# Fitting a nanobody to a YcfA family protein

The nanobody in this tutorial covers a helix of a bacterial YcfA family protein, the strands beside it and a short loop. The helix offers a hydrophobic patch, while the strands and loop are largely polar.

Target sequence: MSKWTATKAKYVLAALLQIGWNIKRQSGSHRILSRSNWPDYVFAFHDNEEIGPRMLARIAKHTGLRPEDL

Starting nanobody: QVQLQESGGGLVQAGGSLRLSCAASGTILSRNVVGWYRQAPGKERELVASINDKGDTYYADSVKGRFTISRDNAKNTVYLQMNSLKPEDTAVYYCAVIYRRGGRGGGVRMYWGQGTQVTVSS

A model of the two together, with the target as the first chain:
């Protein structure tokens, strides 16, 4: 059973910042995110874009995001 | 209304030091992520250092060991101490507050100051 619920990109970004990610650079809807001891992550979603459970799981793998962070 | 005012920029010789200040009104800096960004001519604005509401800091690799971000909560001010300055550090430096609003209609919003020029001569 999936723990992820489709979530607007702006809320996913807010959660990533909450857990320690930083906006390193941004150009339009593309944001390069950084965090100490993690490789940079490209967050390339428009703010109102809904991100589905499978993509959220992929984001989680690269960022340490958990369902309870949303 | 959020307003940010940077100060402390100027011309300095390579190897010198500067301290930038970012004073805020309309927001409480200690409750938000505050970042120092810089933009050199022809380049994108890029994060140099940040401090979050828990006091955790982040530094770009190019400035680690030379730059220190700190804050004074009583003055609602964030600082960037820049030591061992190099010509490559020449840029306009911007303070940014990264707002996260909870609830319906929330999200991430960045507010910027006007910038302060730092010029490092060789």
């Amino acid at each position: 059973m999936s723990k992820w619920t489709a979530t607007k990109a702006k809320y996913v970004l807010a959660a990533l910042l909450q857990i320690g990610w930083n906006i390193k650079r941004q150009s339009g809807s593309h944001r390069i995110l950084s965090r100490s001891n993690w490789p940079d992550y490209v967050f390339a979603f428009h703010d109102n874009e809904e991100i589905g459970p499978r993509m959220l799981a992929r984001i989680a793998k690269h960022t340490g995001l958990r369902p309870e962070d949303l | 209304q959020v307003q940010l005012q940077e100060s402390g920029g100027g011309l300095v010789q390579a190897g010198g030091s500067l301290r930038l200040s970012c004073a805020a009104s309309g927001t409480i800096l200690s409750r938000n992520v505050v970042g120092w960004y810089r933009q050199a001519p022809g380049k994108e604005r890029e994060l140099v250092a940040s401090i979050n509401d828990k006091g955790d800091t982040y530094y770009a690799d190019s400035v680690k060991g030379r730059f220190t971000i700190s804050r004074d909560n009583a003055k609602n001010t964030v600082y960037l101490q820049m030591n061992s300055l190099k010509p490559e550090d020449t840029a306009v430096y911007y303070c940014a507050v990264i707002y996260r609003r909870g609830g319906r209609g929330g999200g991430v919003r960045m507010y910027w100051g006007q910038g302060t020029q730092v010029t490092v001569s060789s």

Numbering is sequential along each chain and follows no antibody scheme. The target's helix contributes residues between Lys10 and Gln18, its strands include Asn22 to Ser27 and Ser34, and its loop carries Arg35 and Ser36.

All structures, and the effects of all mutations, are computed rather than measured. Each design is made from and compared with the working design, the best so far, and its mutations are dropped unless stated otherwise.

## CDR3 along the helix

Problem: Binder Gly107 grazes target Lys10 and Tyr11. Is Gly107Glu predicted to hold the target more firmly than the starting nanobody does?

Solution: No, less firmly. The glutamate forms a salt bridge with Lys10, but binder Tyr58 loses its contact with target Arg35. The charge pair may not repay the cost of replacing a flexible glycine.

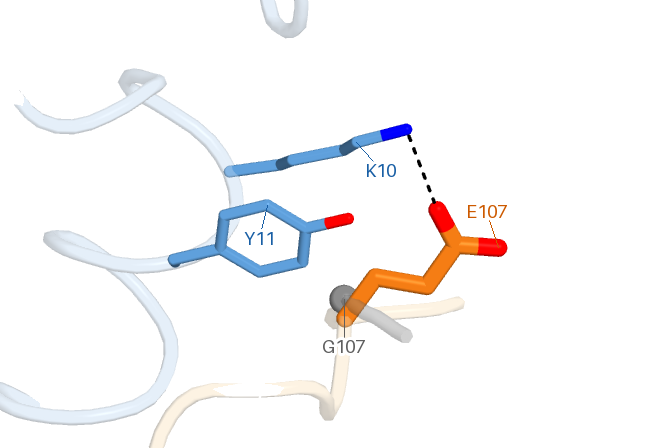
Gly107Glu near target Lys10 and Tyr11, with the old side chain gray, the new one orange and target residues blue. Dashes in these pictures mark polar contacts in a single prediction; only those that persist from model to model count as bonds in the text.

Problem: Binder Val108 rests on target Leu13, Ala14 and Leu17. Should we expect better or worse binding from Val108Tyr?

Solution: Worse; predicted binding drops. Tyrosine meets the same three residues, so its larger, polar-tipped ring may simply suit this hydrophobic patch less well.

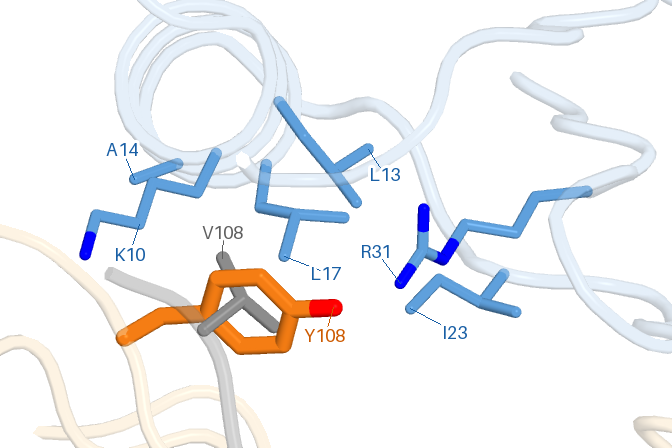
Val108Tyr among target Lys10, Leu13, Ala14, Leu17, Ile23 and Arg31.

## CDR2 at the strands, CDR3 at the helix

Problem: Ser50, in the binder's CDR2, hydrogen bonds to target Asn22. Would Ser50Lys be preferred over the working design?

Solution: No, the working design is predicted to bind far better. The variant cannot be placed reliably on the target, so its contacts are unknown. A long, charged lysine probably cannot fit where serine does.

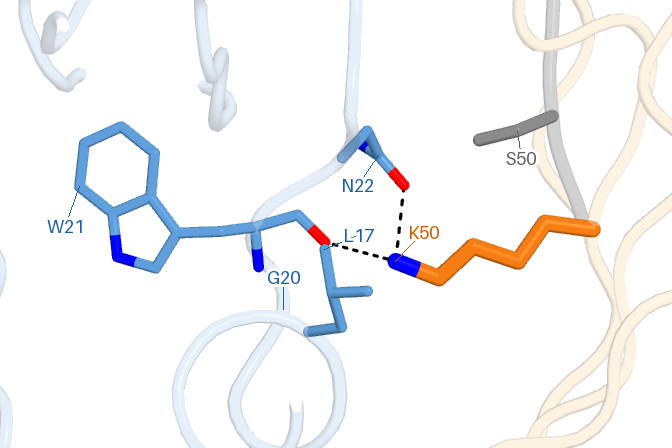
Ser50Lys beside target Leu17, Gly20, Trp21 and Asn22.

Problem: Arg100, in the binder's CDR3, lies against target Ala14, Leu17 and Gln18, hydrogen bonding to the last. Before we order Arg100Lys, is it expected to hurt binding?

Solution: No, it is essentially neutral. Lysine keeps only the hydrogen bond, which suggests that arginine's packing brings little net benefit.

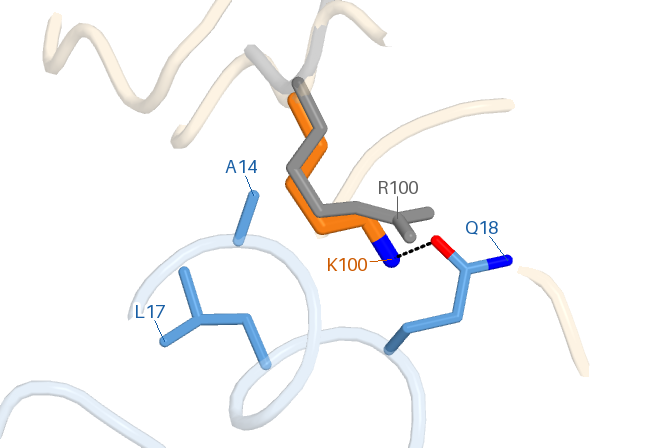
Arg100Lys with target Ala14, Leu17 and Gln18.

Problem: In the binder's CDR2, Lys54 skims target Gln18, while Tyr58 sits against target Asn22, Ser34 and Arg35 and hydrogen bonds to Ser34. How do Lys54Ile and Tyr58Glu together affect predicted affinity?

Solution: It falls sharply, and no reliable binding arrangement emerges. Losing the well-packed ring is a plausible cause, but the two mutations cannot be separated here.

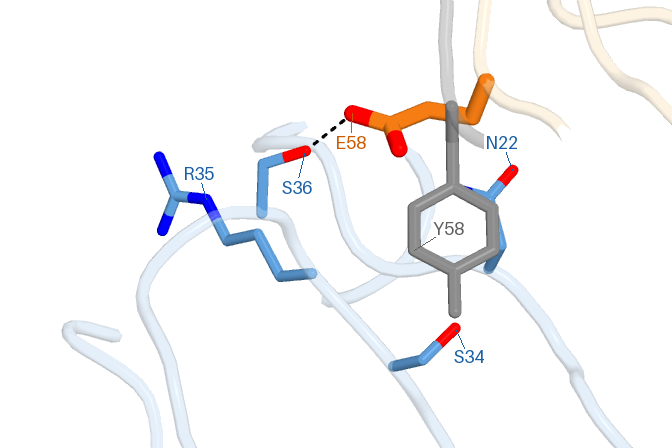
Tyr58Glu facing target Asn22, Ser34, Arg35 and Ser36.

Problem: Ile98, in the binder's CDR3, only just reaches target Leu17. Does Ile98Leu tighten the modelled grip?

Solution: No, it loosens it. Leucine settles against target Leu17 and Ile23, but binder Val108 loses touch with target Leu13. The new packing may disturb its neighbor's fit.

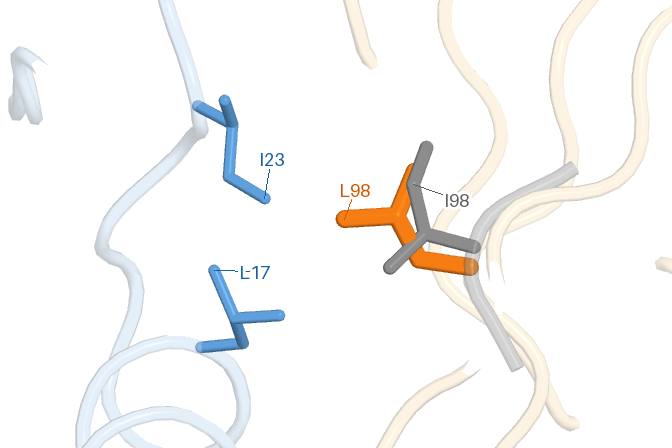
Ile98Leu next to target Leu17 and Ile23.

Problem: Gly106, also in CDR3, brushes target Lys10 and Tyr11. If we order Gly106Ile, should we expect better or worse binding?

Solution: Better; predicted binding improves, and Gly106Ile joins the working design. Isoleucine hardly contacts Lys10, but the backbones of binder Gly103 and Gly105 now hydrogen bond to Tyr11. The benefit is probably indirect, since replacing glycine restricts the shapes a loop can take.

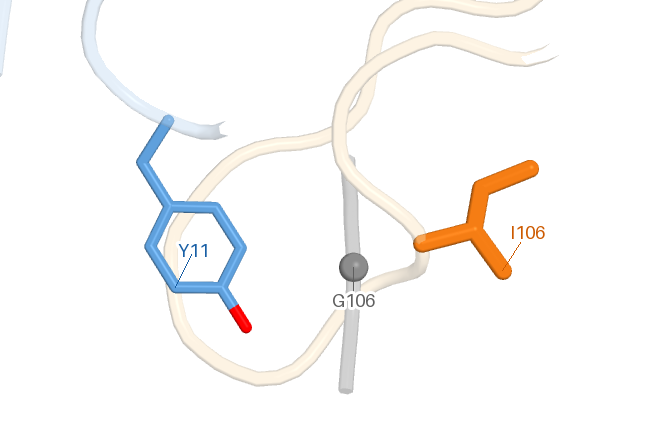
Gly106Ile near target Tyr11.

Problem: Binder Tyr58 covers target Asn22, Ser34 and Arg35, bonding to Ser34, and binder Ile98 grazes target Leu17. Would Tyr58Phe with Ile98Leu be preferred?

Solution: No, the working design is predicted to bind far better, and the variant's placement is uncertain. Ile98Leu is already unfavorable alone in the starting nanobody. Phenylalanine, which lacks a hydroxyl for hydrogen bonding, may add to the loss.

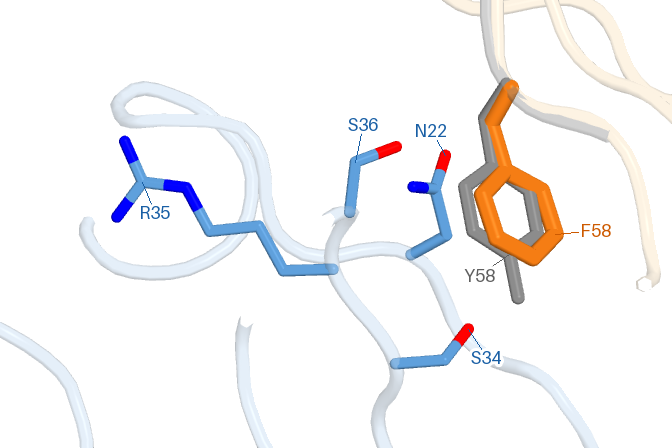
Tyr58Phe, overlaid on the earlier design's pose, with target Asn22, Ser34, Arg35 and Ser36.

Problem: Binder Arg100 still spans target Ala14, Leu17 and Gln18, with its hydrogen bond to Gln18. Is Arg100Ala expected to hurt binding?

Solution: No, it is predicted to help, and is carried forward. Alanine stays against Ala14 and Leu17, and its backbone hydrogen bonds to Gln18. It seems to supply the useful contacts without the cost of confining a long, charged side chain.

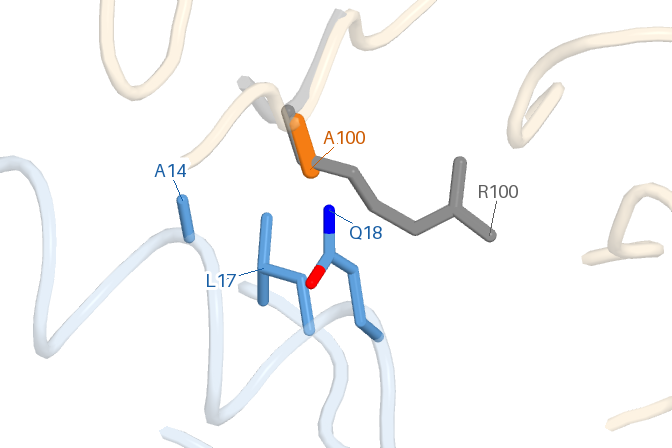
Arg100Ala with target Ala14, Leu17 and Gln18.

Problem: Val33, in the binder's CDR1, makes no lasting target contact, while binder Tyr58 lies on target Asn22, Ser34 and Arg35. What do Val33Ile and Tyr58His do to predicted affinity?

Solution: It increases, and both enter the working design. Ile33 reaches target Leu17. His58 keeps tyrosine's contacts, including the Ser34 hydrogen bond, and adds a bond to target Ser36. The extra hydrophobic reach, the polar ring or both could be responsible.

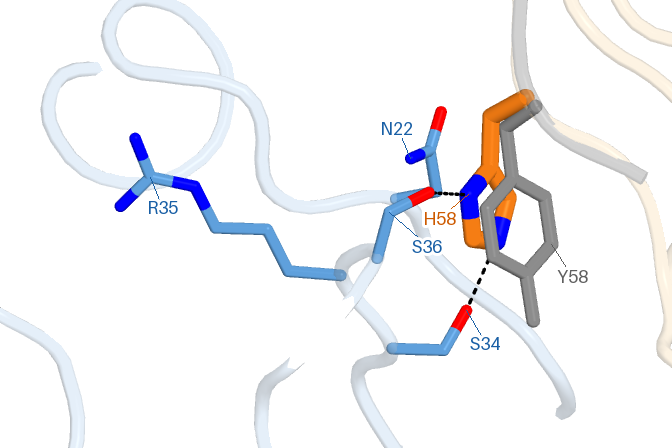
Tyr58His facing target Asn22, Ser34, Arg35 and Ser36.

## The CDR3 tip

Problem: Binder Ile106 scarcely meets target Lys10. Is Ile106Met predicted to bind more firmly?

Solution: No, about as firmly. Methionine makes the same faint contact, consistent with a position that shapes the loop more than it grips the target.

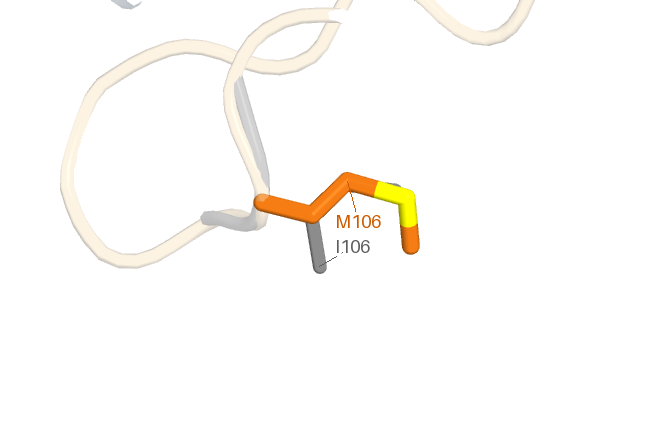
Ile106Met, with no target residue close enough to draw.

Problem: The backbone of binder Gly105 hydrogen bonds to target Tyr11. Is Gly105Ile a better or worse candidate to order?

Solution: Worse; predicted binding drops. The bond disappears, leaving a glancing contact with Tyr11. It may require a backbone shape that glycine adopts easily and branched isoleucine resists.

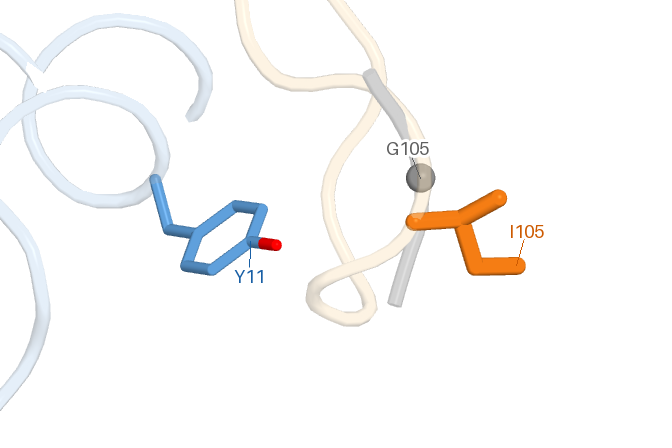
Gly105Ile beside target Tyr11.

Problem: Binder Gly103 also bonds to target Tyr11 through its backbone. Would Gly103Tyr be preferred over the working design?

Solution: No; neither is predicted to bind better. Tyrosine loses the bond and merely brushes Tyr11, so this bond appears more dispensable than the one from Gly105.

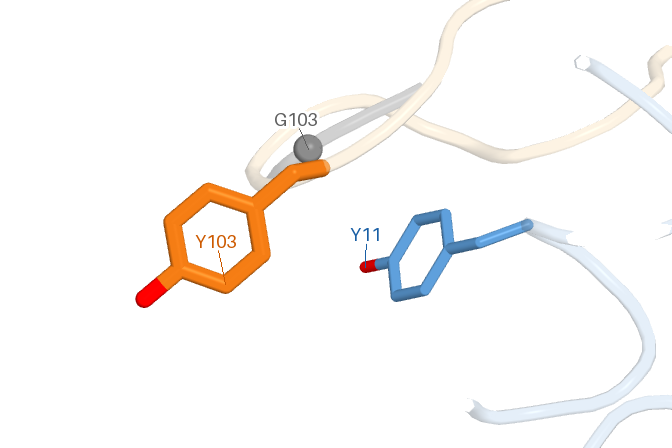
Gly103Tyr beside target Tyr11.

## Around the target's Leu17

Problem: Binder Ile33 leans on target Leu17. Before Ile33Leu goes on the order sheet, does it harm predicted binding?

Solution: No, it is essentially neutral. Leucine leaves Leu17 and lightly touches target Trp21 and Asn22, suggesting that this particular contact with Leu17 is not essential.

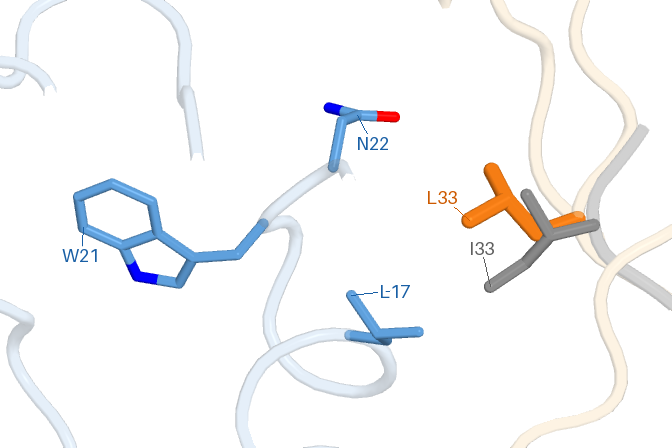
Ile33Leu among target Leu17, Trp21 and Asn22.

Problem: Binder Ile33 and Ala100 both touch target Leu17, and Ala100 also meets target Ala14 and bonds to Gln18. How do Ile33Val and Ala100Leu change computed affinity?

Solution: It decreases greatly. Val33 has no stable contact, and Leu100 lies on Leu17 and Gln18, losing Ala14 and the backbone hydrogen bond. Leucine may be too bulky to sit close to the helix, though neither mutation is tested alone.

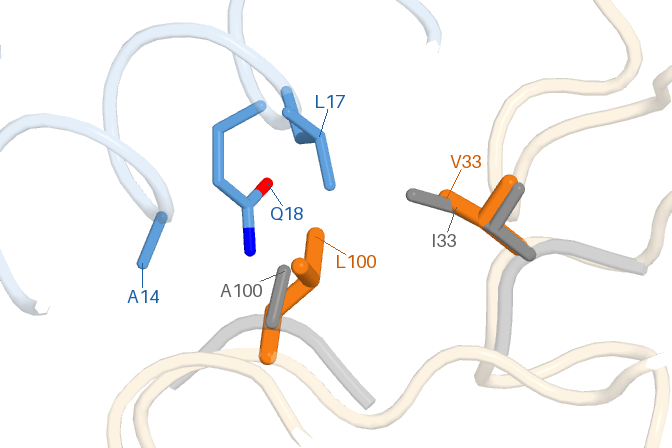
Ala100Leu and Ile33Val with target Ala14, Leu17 and Gln18.

## The CDR3 rim

Problem: Binder Arg101 skims target Tyr11, Ala14 and Gln18. Does Arg101Glu give a firmer predicted hold?

Solution: No, much the same. Glutamate keeps those light contacts, so the sign of the charge seems unimportant here.

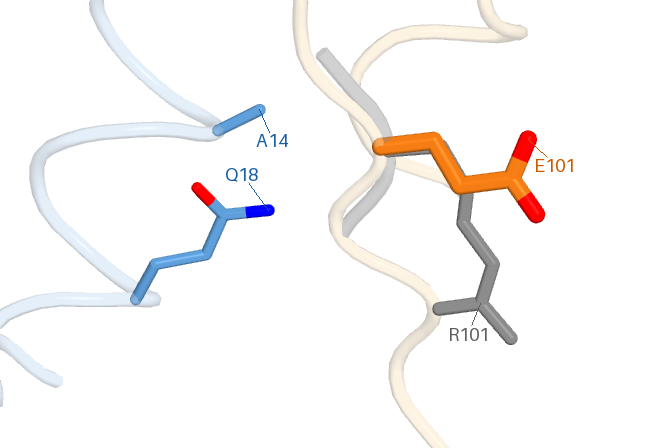
Arg101Glu near target Ala14 and Gln18.

Problem: Binder Arg104 just reaches target Tyr11. Should Arg104Leu be expected to bind better or worse?

Solution: Neither; it is about the same. Leucine also only grazes Tyr11, probably burying too little surface to benefit from being hydrophobic.

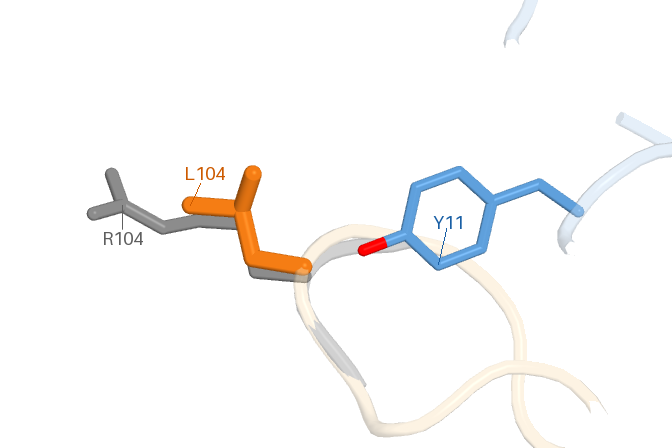
Arg104Leu near target Tyr11.

Problem: Given that same faint contact between binder Arg104 and target Tyr11, would Arg104Trp be preferred?

Solution: No; predicted binding is about equal. The large ring finds no consistent partner on the target, which again suggests a peripheral position.

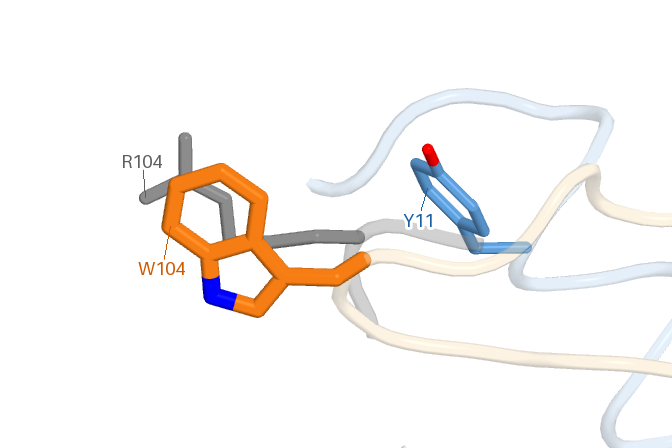
Arg104Trp with target Tyr11.

Problem: Binder Ala100 sits on target Ala14 and Leu17 and bonds to Gln18, while binder Arg101 brushes the helix. Do Ala100Arg and Arg101Gly hurt predicted binding?

Solution: Yes, it suffers. Arg100 resumes its earlier contacts, Gly101 makes no steady ones, and binder Gly105 loses its bond to target Tyr11. This fits the preference for alanine at 100, although the added glycine may also loosen the loop.

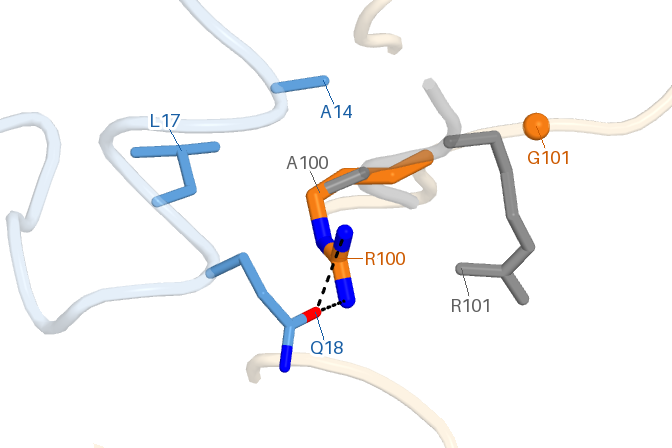
Ala100Arg and Arg101Gly with target Ala14, Leu17 and Gln18.

## The whole interface

The best design overall carries Val33Ile, Tyr58His, Arg100Ala and Gly106Ile. It is predicted to bind far better than the starting nanobody, and its interface is modelled with confidence.

Final nanobody: QVQLQESGGGLVQAGGSLRLSCAASGTILSRNIVGWYRQAPGKERELVASINDKGDTHYADSVKGRFTISRDNAKNTVYLQMNSLKPEDTAVYYCAVIYARGGRGIGVRMYWGQGTQVTVSS

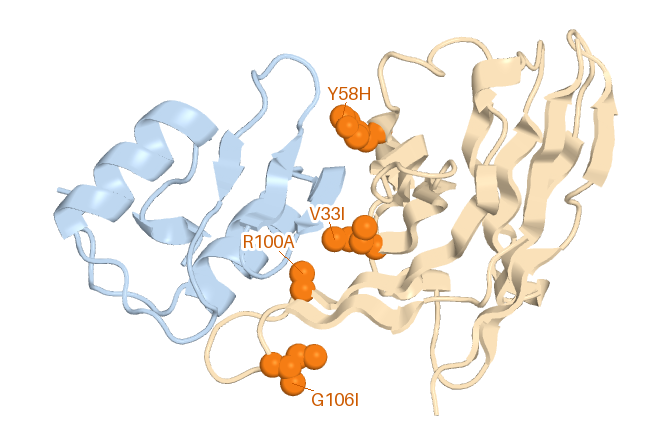
The final complex, with the target pale blue, the binder pale orange and side chains that differ from the start as orange spheres.

Against the target's Leu13, Ala14 and Leu17, the predictions favor compact hydrophobic binder residues: alanine at 100 and valine at 108, supported by isoleucine at 98 and isoleucine or leucine at 33. Near target Tyr11, they favor glycine at binder position 105 for its backbone hydrogen bond, with isoleucine or methionine at 106. Binder positions 101, 103 and 104 tolerate the single mutations tried.

At the target's strands and loop, they favor a small hydrogen bonding residue at binder position 50, serine, and a hydrogen bonding ring such as histidine at 58. The binder's framework residues Tyr37, Glu44, Glu46 and Leu47 also engage target Asn22 to Arg25, but alternatives there are untested.

The predictions argue against lysine at binder position 50, leucine at 98, isoleucine at 105, glutamate at 107 and bulky side chains at 100 or 108. Giving up the polar ring at 58 also looks risky, though that evidence comes only from paired mutations.